Reading the interface between a minibinder and a STAS domain protein

The starting design is a 79-residue minibinder that rests its first and third helices on a mostly helical surface of a STAS domain-containing protein from Chloroflexota. All structures and binding outcomes here are computed, not measured.

Target sequence: MEIKVSTQNGRVPITILHVDGNLDSNTAVPFQKKAEELIKGGARYILIDLAHSSFVTSRGLGAIHQIFKELNAIHPDATLNEEDIRKGIFAGTYTSPYLKVANLSEESKLVFKTTGFDLYIESYDDTKEAIAAF

Starting binder: DDDLDFMFEIFLRLADIFLELLKRKKKKDEKSEEKLRQILKEATEKVEDFAKEYKDDPDVQFLYRRWKRYVREFFRKKR

Predicted complex (target, then binder):
């Protein structure tokens, strides 16, 4: 697995993680650690580009969830407690403002939908749409 | 009491069941429609048993209905 990092300016500065390879039990830890380094270095809005990733596993989903929590913890305007975030997620009134994914394969889209991951992490069919949504 | 970690544990349980279903569906020695129906039935029973453990949690019940809908649609289009 290779992770390339780029930045793009939308309404906010966006750090894009270009994942080349699957998000699975072998790659989830290195992927999460890379994102954590970027957040320590000042990244506040992260886009995960999965155009070159055909598959995501439970371990990959775990890494994405931890990045979601870390971005929530670092943002000064993230004032909702976890109970209210969960309520918003299931009511359809909350998605992460700080973390989005793009270019999911059809199989990975189904993993997101069957798990409920799509309820709080917005997914876009291309990078331009994702950047514009921040 | 971490509501987001609990929510994610539910998502992981659903993911594990679905991912195992996908893995079995892809096996070359699963040739017949009967075998595919059986593996779908087994996966659905696991999700149903899990949902029964949380019958009083409306979020879990909502996720169970979504799981069934998306998995059933996926298998219908593949027949």

The binder's first helix lays hydrophobic side chains along the target, from target F68 and I85, past F117, to L110. Its third helix covers target F90, K113 and T114, and salt bridges reach target K69, R86, E107 and D118. Each round makes one change to the parent sequence, meaning the best design so far, and is judged against it.

Binder L14, in the first helix, only grazes target T114 and T115. Is the effect of L14R on affinity positive, negative, or null? Strongly negative, the prediction says. Arginine finds no steady partner, and binder D3 and L4 lose backbone hydrogen bonds to target E82, although binder L19 and Y70 gain packing on target V111 and T114, respectively. A long, charged side chain may fit poorly beside the helix's hydrophobic face.

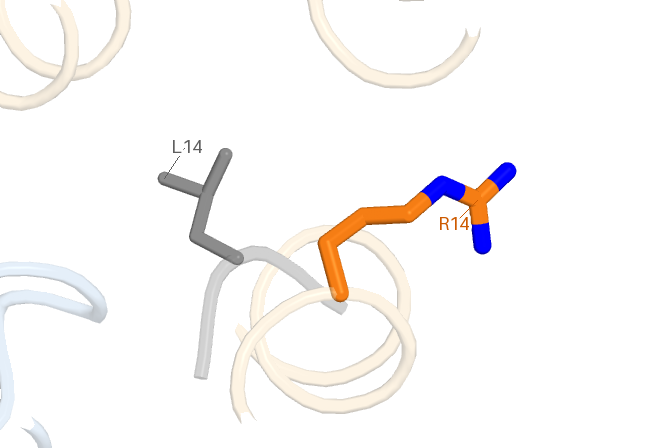
L14R, with the old binder laid onto the new pose, the old side chain gray and the new one orange; target residues, otherwise blue, are too distant to appear. The close-ups each come from a single predicted structure, whose polar contacts are dashed; only those that persist from model to model count as bonds in the text.

Binder W67, in the third helix, rests against target T114. What happens to binding when the binder carries W67F? It probably stays level. Phenylalanine still meets T114, so a smaller ring seems sufficient. The backbone hydrogen bonds to target E82 vanish here too, which suggests that their loss does not explain the previous round.

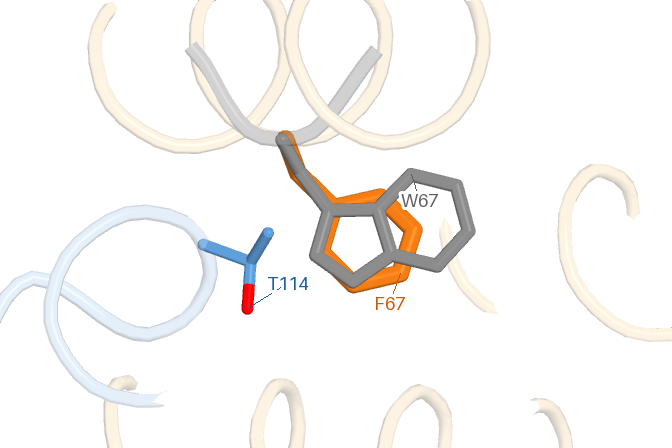
W67F beside target T114.

Binder D57, in a loop, forms a salt bridge with target R86. True or false: D57Y weakens binding. False; predicted binding barely shifts. Tyrosine makes no lasting target contact, but binder D59 also pairs with R86 and may make the lost bridge dispensable.

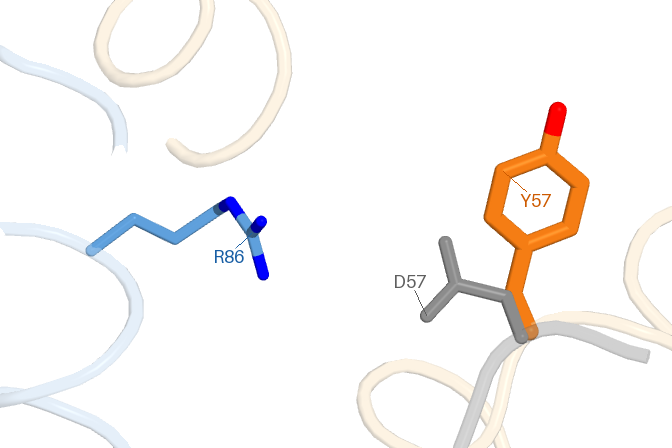
D57Y with target R86.

Binder D16, in the first helix, hydrogen-bonds to target S58. Does the design bind better with D16S? No, it is predicted to bind about the same. Serine only brushes S58, so the hydrogen bond seems to add little, perhaps because water can take its place.

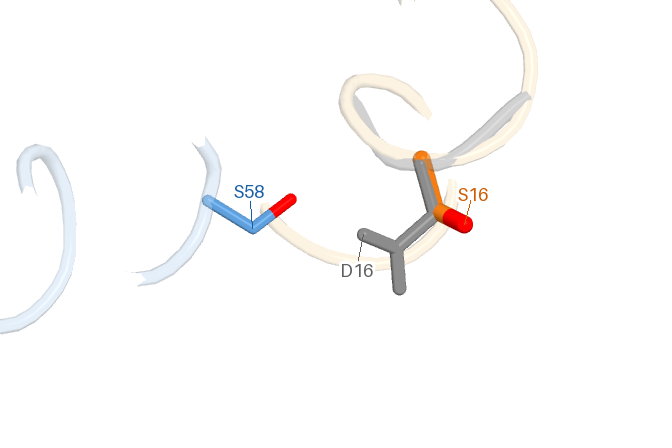
D16S with target S58.

Binder F8, in the first helix, lies against target L61, G62, H65 and F117. Before F8V goes on an order sheet, does it hurt binding? No, it is predicted to help, and F8V enters the parent sequence.

Valine keeps the contacts with H65 and F117, while binder L4 gains target H65 and binder L12 takes over target L61. The backbone hydrogen bonds to target E82 are lost, and binder D5 comes near that like charge. A plausible reading is that the bulky ring crowds this patch and valine lets its neighbours settle against the target.

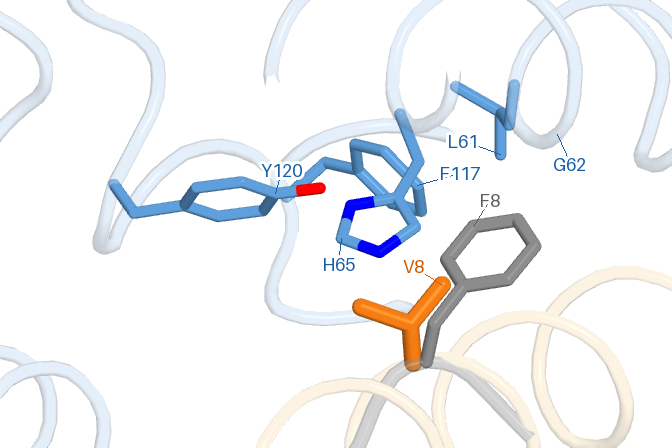
F8V with target L61, G62, H65, F117 and Y120.

One helical turn along, binder F11 touches target F90, T115, G116, F117 and Y120. Would you keep the F11M variant or drop it? Keep it; modelled binding improves, and the parent sequence now carries F8V/F11M.

Methionine holds on to T115, G116 and F117 but gives up F90 and Y120, and binder A15 loses target T115. The shorter contact list does not itself explain the gain. Possibly a flexible hydrophobic chain follows the surface around target G116 more comfortably than a rigid ring.

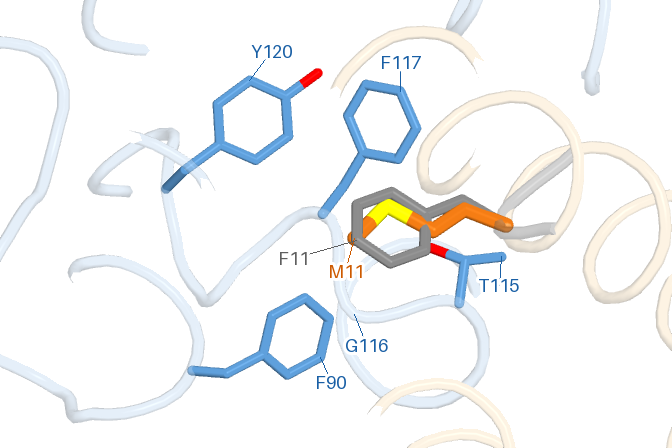
F11M with target F90, T115, G116, F117 and Y120.

Binder K23, in the first helix, has no steady partner on the target. Is the effect of K23R positive, negative, or null? Null, by the prediction. Arginine preserves the charge and finds no partner either, so the target likely sees little difference.

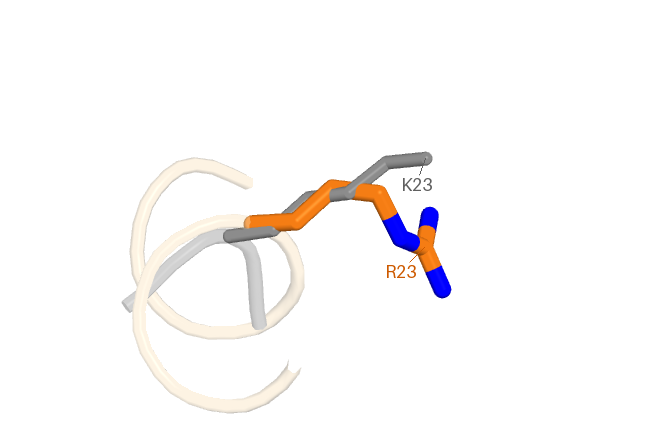
K23R, with no target residue near enough to draw.

Binder L4, early in the first helix, now touches target H65, F68 and E82. What happens to binding with L4F? It is expected to hold steady. The ring keeps H65 and F68, reaches target I85, R86, I89 and Y120, and the residue makes a backbone hydrogen bond to E82. Why these additions bring no benefit is unclear; the cost of fitting a larger group may offset them.

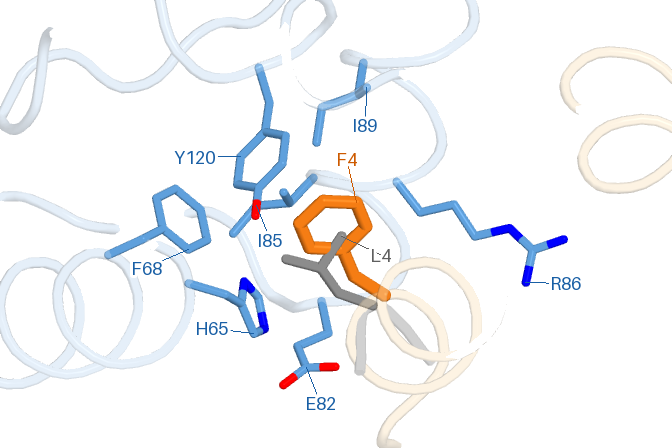
L4F with target H65, F68, E82, I85, R86, I89 and Y120.

Binder F74, in the third helix, leans on target L110. True or false: F74Y makes a weaker binder. False; computed binding hardly moves. Tyrosine keeps the contact, presumably because the ring does the packing and the added hydroxyl stays out of the way.

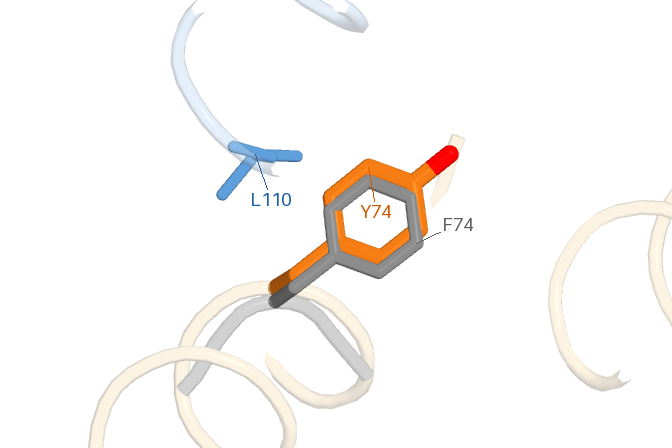
F74Y beside target L110.

Next door, binder F75 makes no lasting contact with the target. Does F75L bind better? No, about the same in the prediction. Leucine also stays clear of the target, which likely explains the result. Elsewhere, binder D3 loses its contact with target E83 at no evident cost.

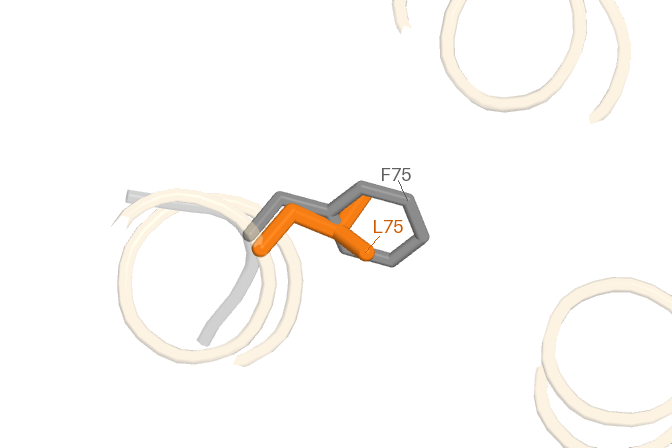
F75L, with no target residue close enough to show.

Binder D1 sits in the opening loop without a steady target partner. If you were ordering D1R, should you expect it to hurt binding? No, it is predicted to be essentially neutral. Arginine merely skims target R86, and a mobile chain end can probably accommodate either charge.

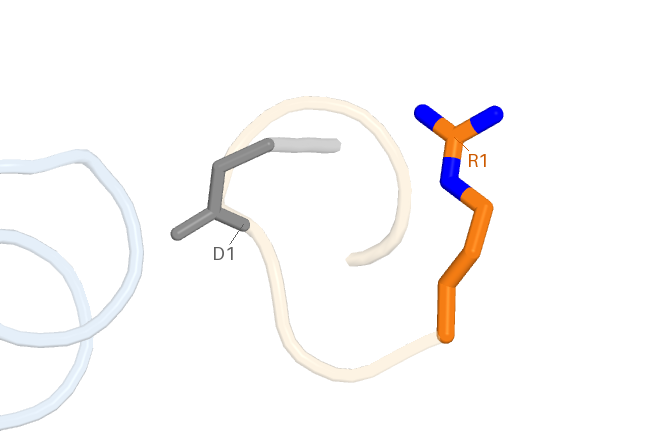
D1R, with the old binder laid onto the new pose and no target residue near enough to draw.

Binder Y70, in the third helix, lies against target K113. Would you keep Y70E or drop it? Either would do; predicted binding does not shift, so the parent sequence stands. Glutamate still touches K113, but no salt bridge appears. Placing opposite charges side by side does not guarantee that they pair.

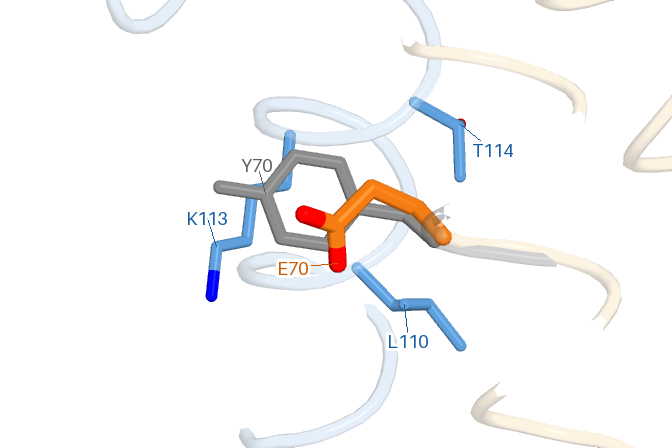
Y70E with target L110, K113 and T114.

Y70L replaces the same tyrosine on target K113 with an aliphatic side chain. Is its effect positive, negative, or null? The computed effect is null. Leucine touches both K113 and target T114, but the added contact seems too modest to matter.

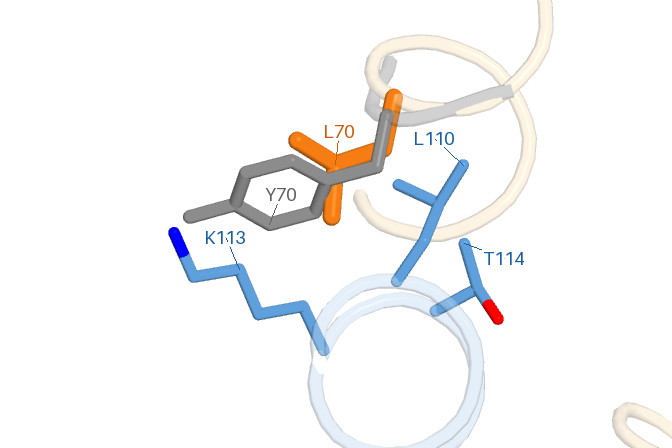
Y70L with target L110, K113 and T114.

Y70W puts a larger ring where the tyrosine meets target K113. What happens to binding? It probably stays level. Tryptophan also rests on K113. Acidic, aliphatic and aromatic residues all keep this contact, suggesting an undemanding position at the rim of the interface.

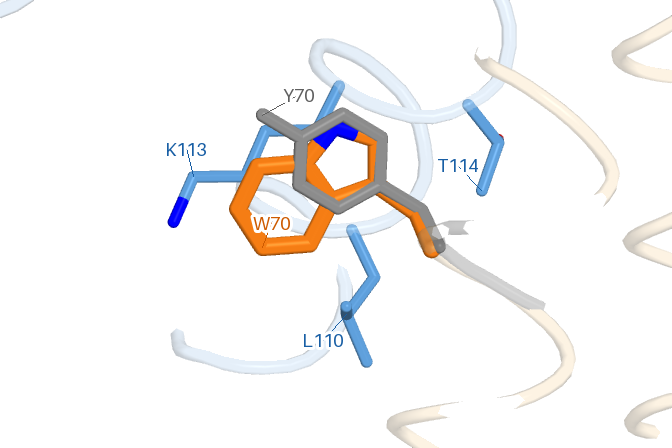
Y70W with target L110, K113 and T114.

Binder D3, at the start of the first helix, touches target E83. True or false: D3K weakens binding. False; modelled binding is about unchanged. Lysine only grazes target E82, E83 and R86. Although its charge complements the two glutamates, it forms no salt bridge, perhaps because it remains mobile in water.

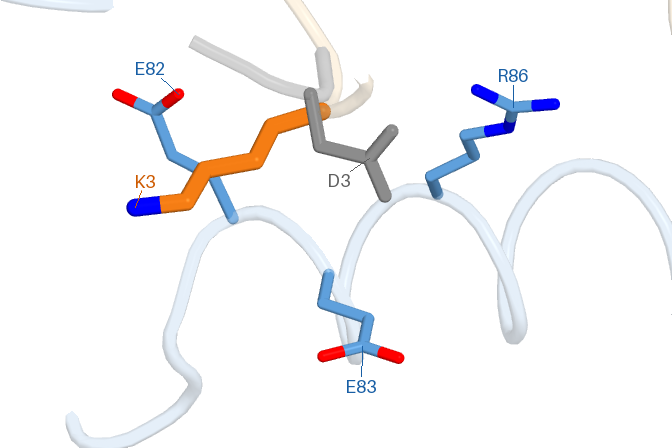
D3K with target E82, E83 and R86.

Binder L63, in the third helix, sits against target F90. Does the design bind better with L63K? No, it is predicted to bind far worse. The complex cannot be modelled with confidence, so there are no new contacts to read. The likely problem is that lysine's charge must shed water to occupy a hydrophobic site.

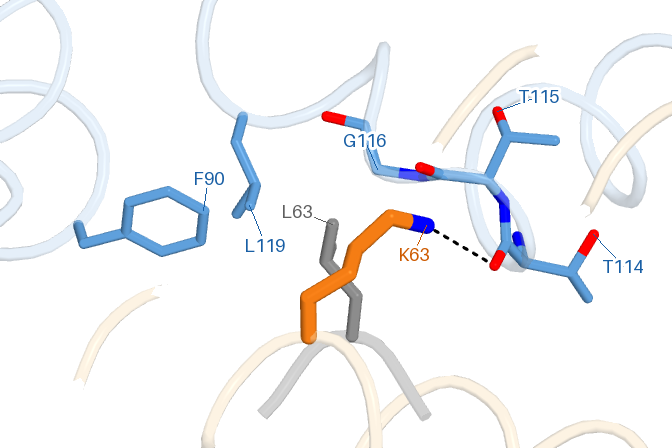
L63K with target F90, T114, T115, G116 and L119.

Binder D5, in the first helix, hydrogen-bonds to target H65, packs and forms a salt bridge with target K69, and lies near the like charge of target E82. Would ordering D5E cost any binding? No, the prediction is essentially neutral. Glutamate reproduces all these interactions, so the site appears to have room for a longer acid.

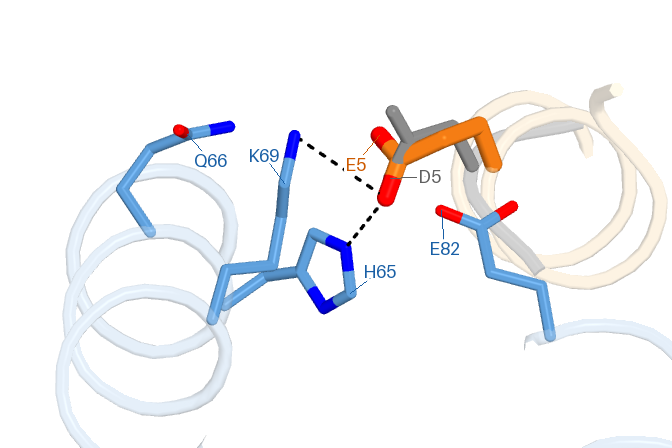
D5E with target H65, Q66, K69 and E82.

Binder L22, in the first helix, rests on target E107. Is L22A one to keep or drop? Either way, since expected binding stays put, and the parent sequence is retained. Alanine loses the contact, while binder L19 gains one with target V111. That may compensate, or leucine against a charged residue may be worth little to begin with.

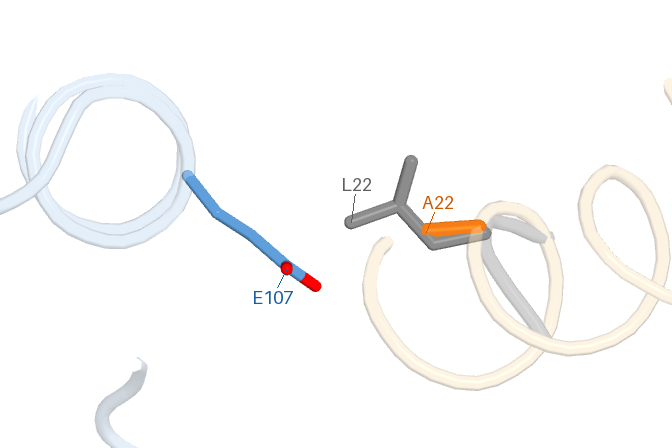
L22A with target E107.

L63I swaps the binder leucine on target F90 for its isomer. Is the effect on affinity positive, negative, or null? Null, as computed. Isoleucine stays against F90. Read alongside L63K, this suggests that the position needs hydrophobic character but allows some freedom of shape.

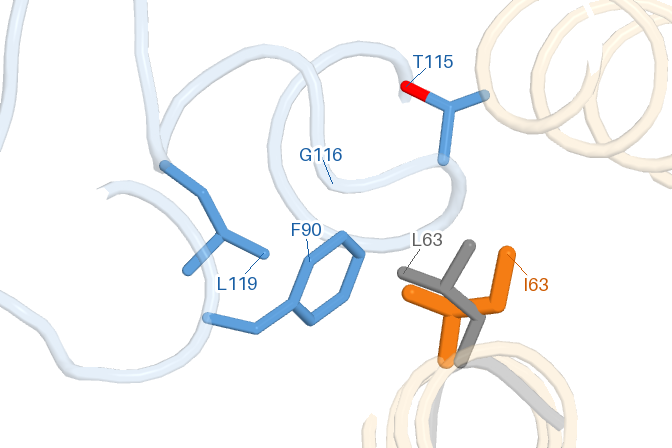
L63I with target F90, T115, G116 and L119.

The best design overall is F8V/F11M. It is predicted to bind far better than the starting design, and its interface is modelled with confidence.

Final binder: DDDLDFMVEIMLRLADIFLELLKRKKKKDEKSEEKLRQILKEATEKVEDFAKEYKDDPDVQFLYRRWKRYVREFFRKKR

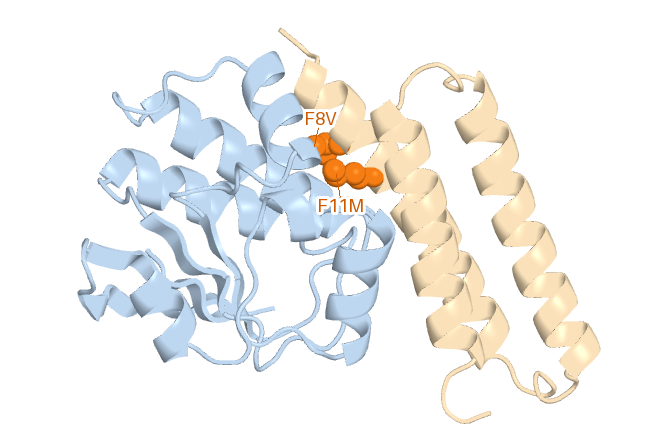
The whole final complex, with the target pale blue, the binder pale orange and the side chains changed by F8V/F11M as orange spheres.

Against this target, the predictions favor hydrophobic side chains that fit over those that simply touch more residues. On the binder's first helix, that means compact valine at position 8, against target H65 and F117, and flexible methionine at 11, against target T115, G116 and F117, each in preference to phenylalanine. They also favor keeping leucine at binder position 14, beside target T115, and leucine or isoleucine at 63, on target F90.

Around this core, either acid serves at binder position 5, the aromatic swaps tried at 67 and 74 are tolerated, and 70 accepts varied chemistry. Binder M7, L12, F18, L19 and F62 supply further packing, and K26, D59 and R66 supply salt bridges, though their importance is untested. Extra bulk at binder position 4 and charge reversals at 1 and 3 bring no predicted gain. The thing to avoid is a positive charge at binder position 14 or 63, where replacing leucine costs a great deal of predicted binding.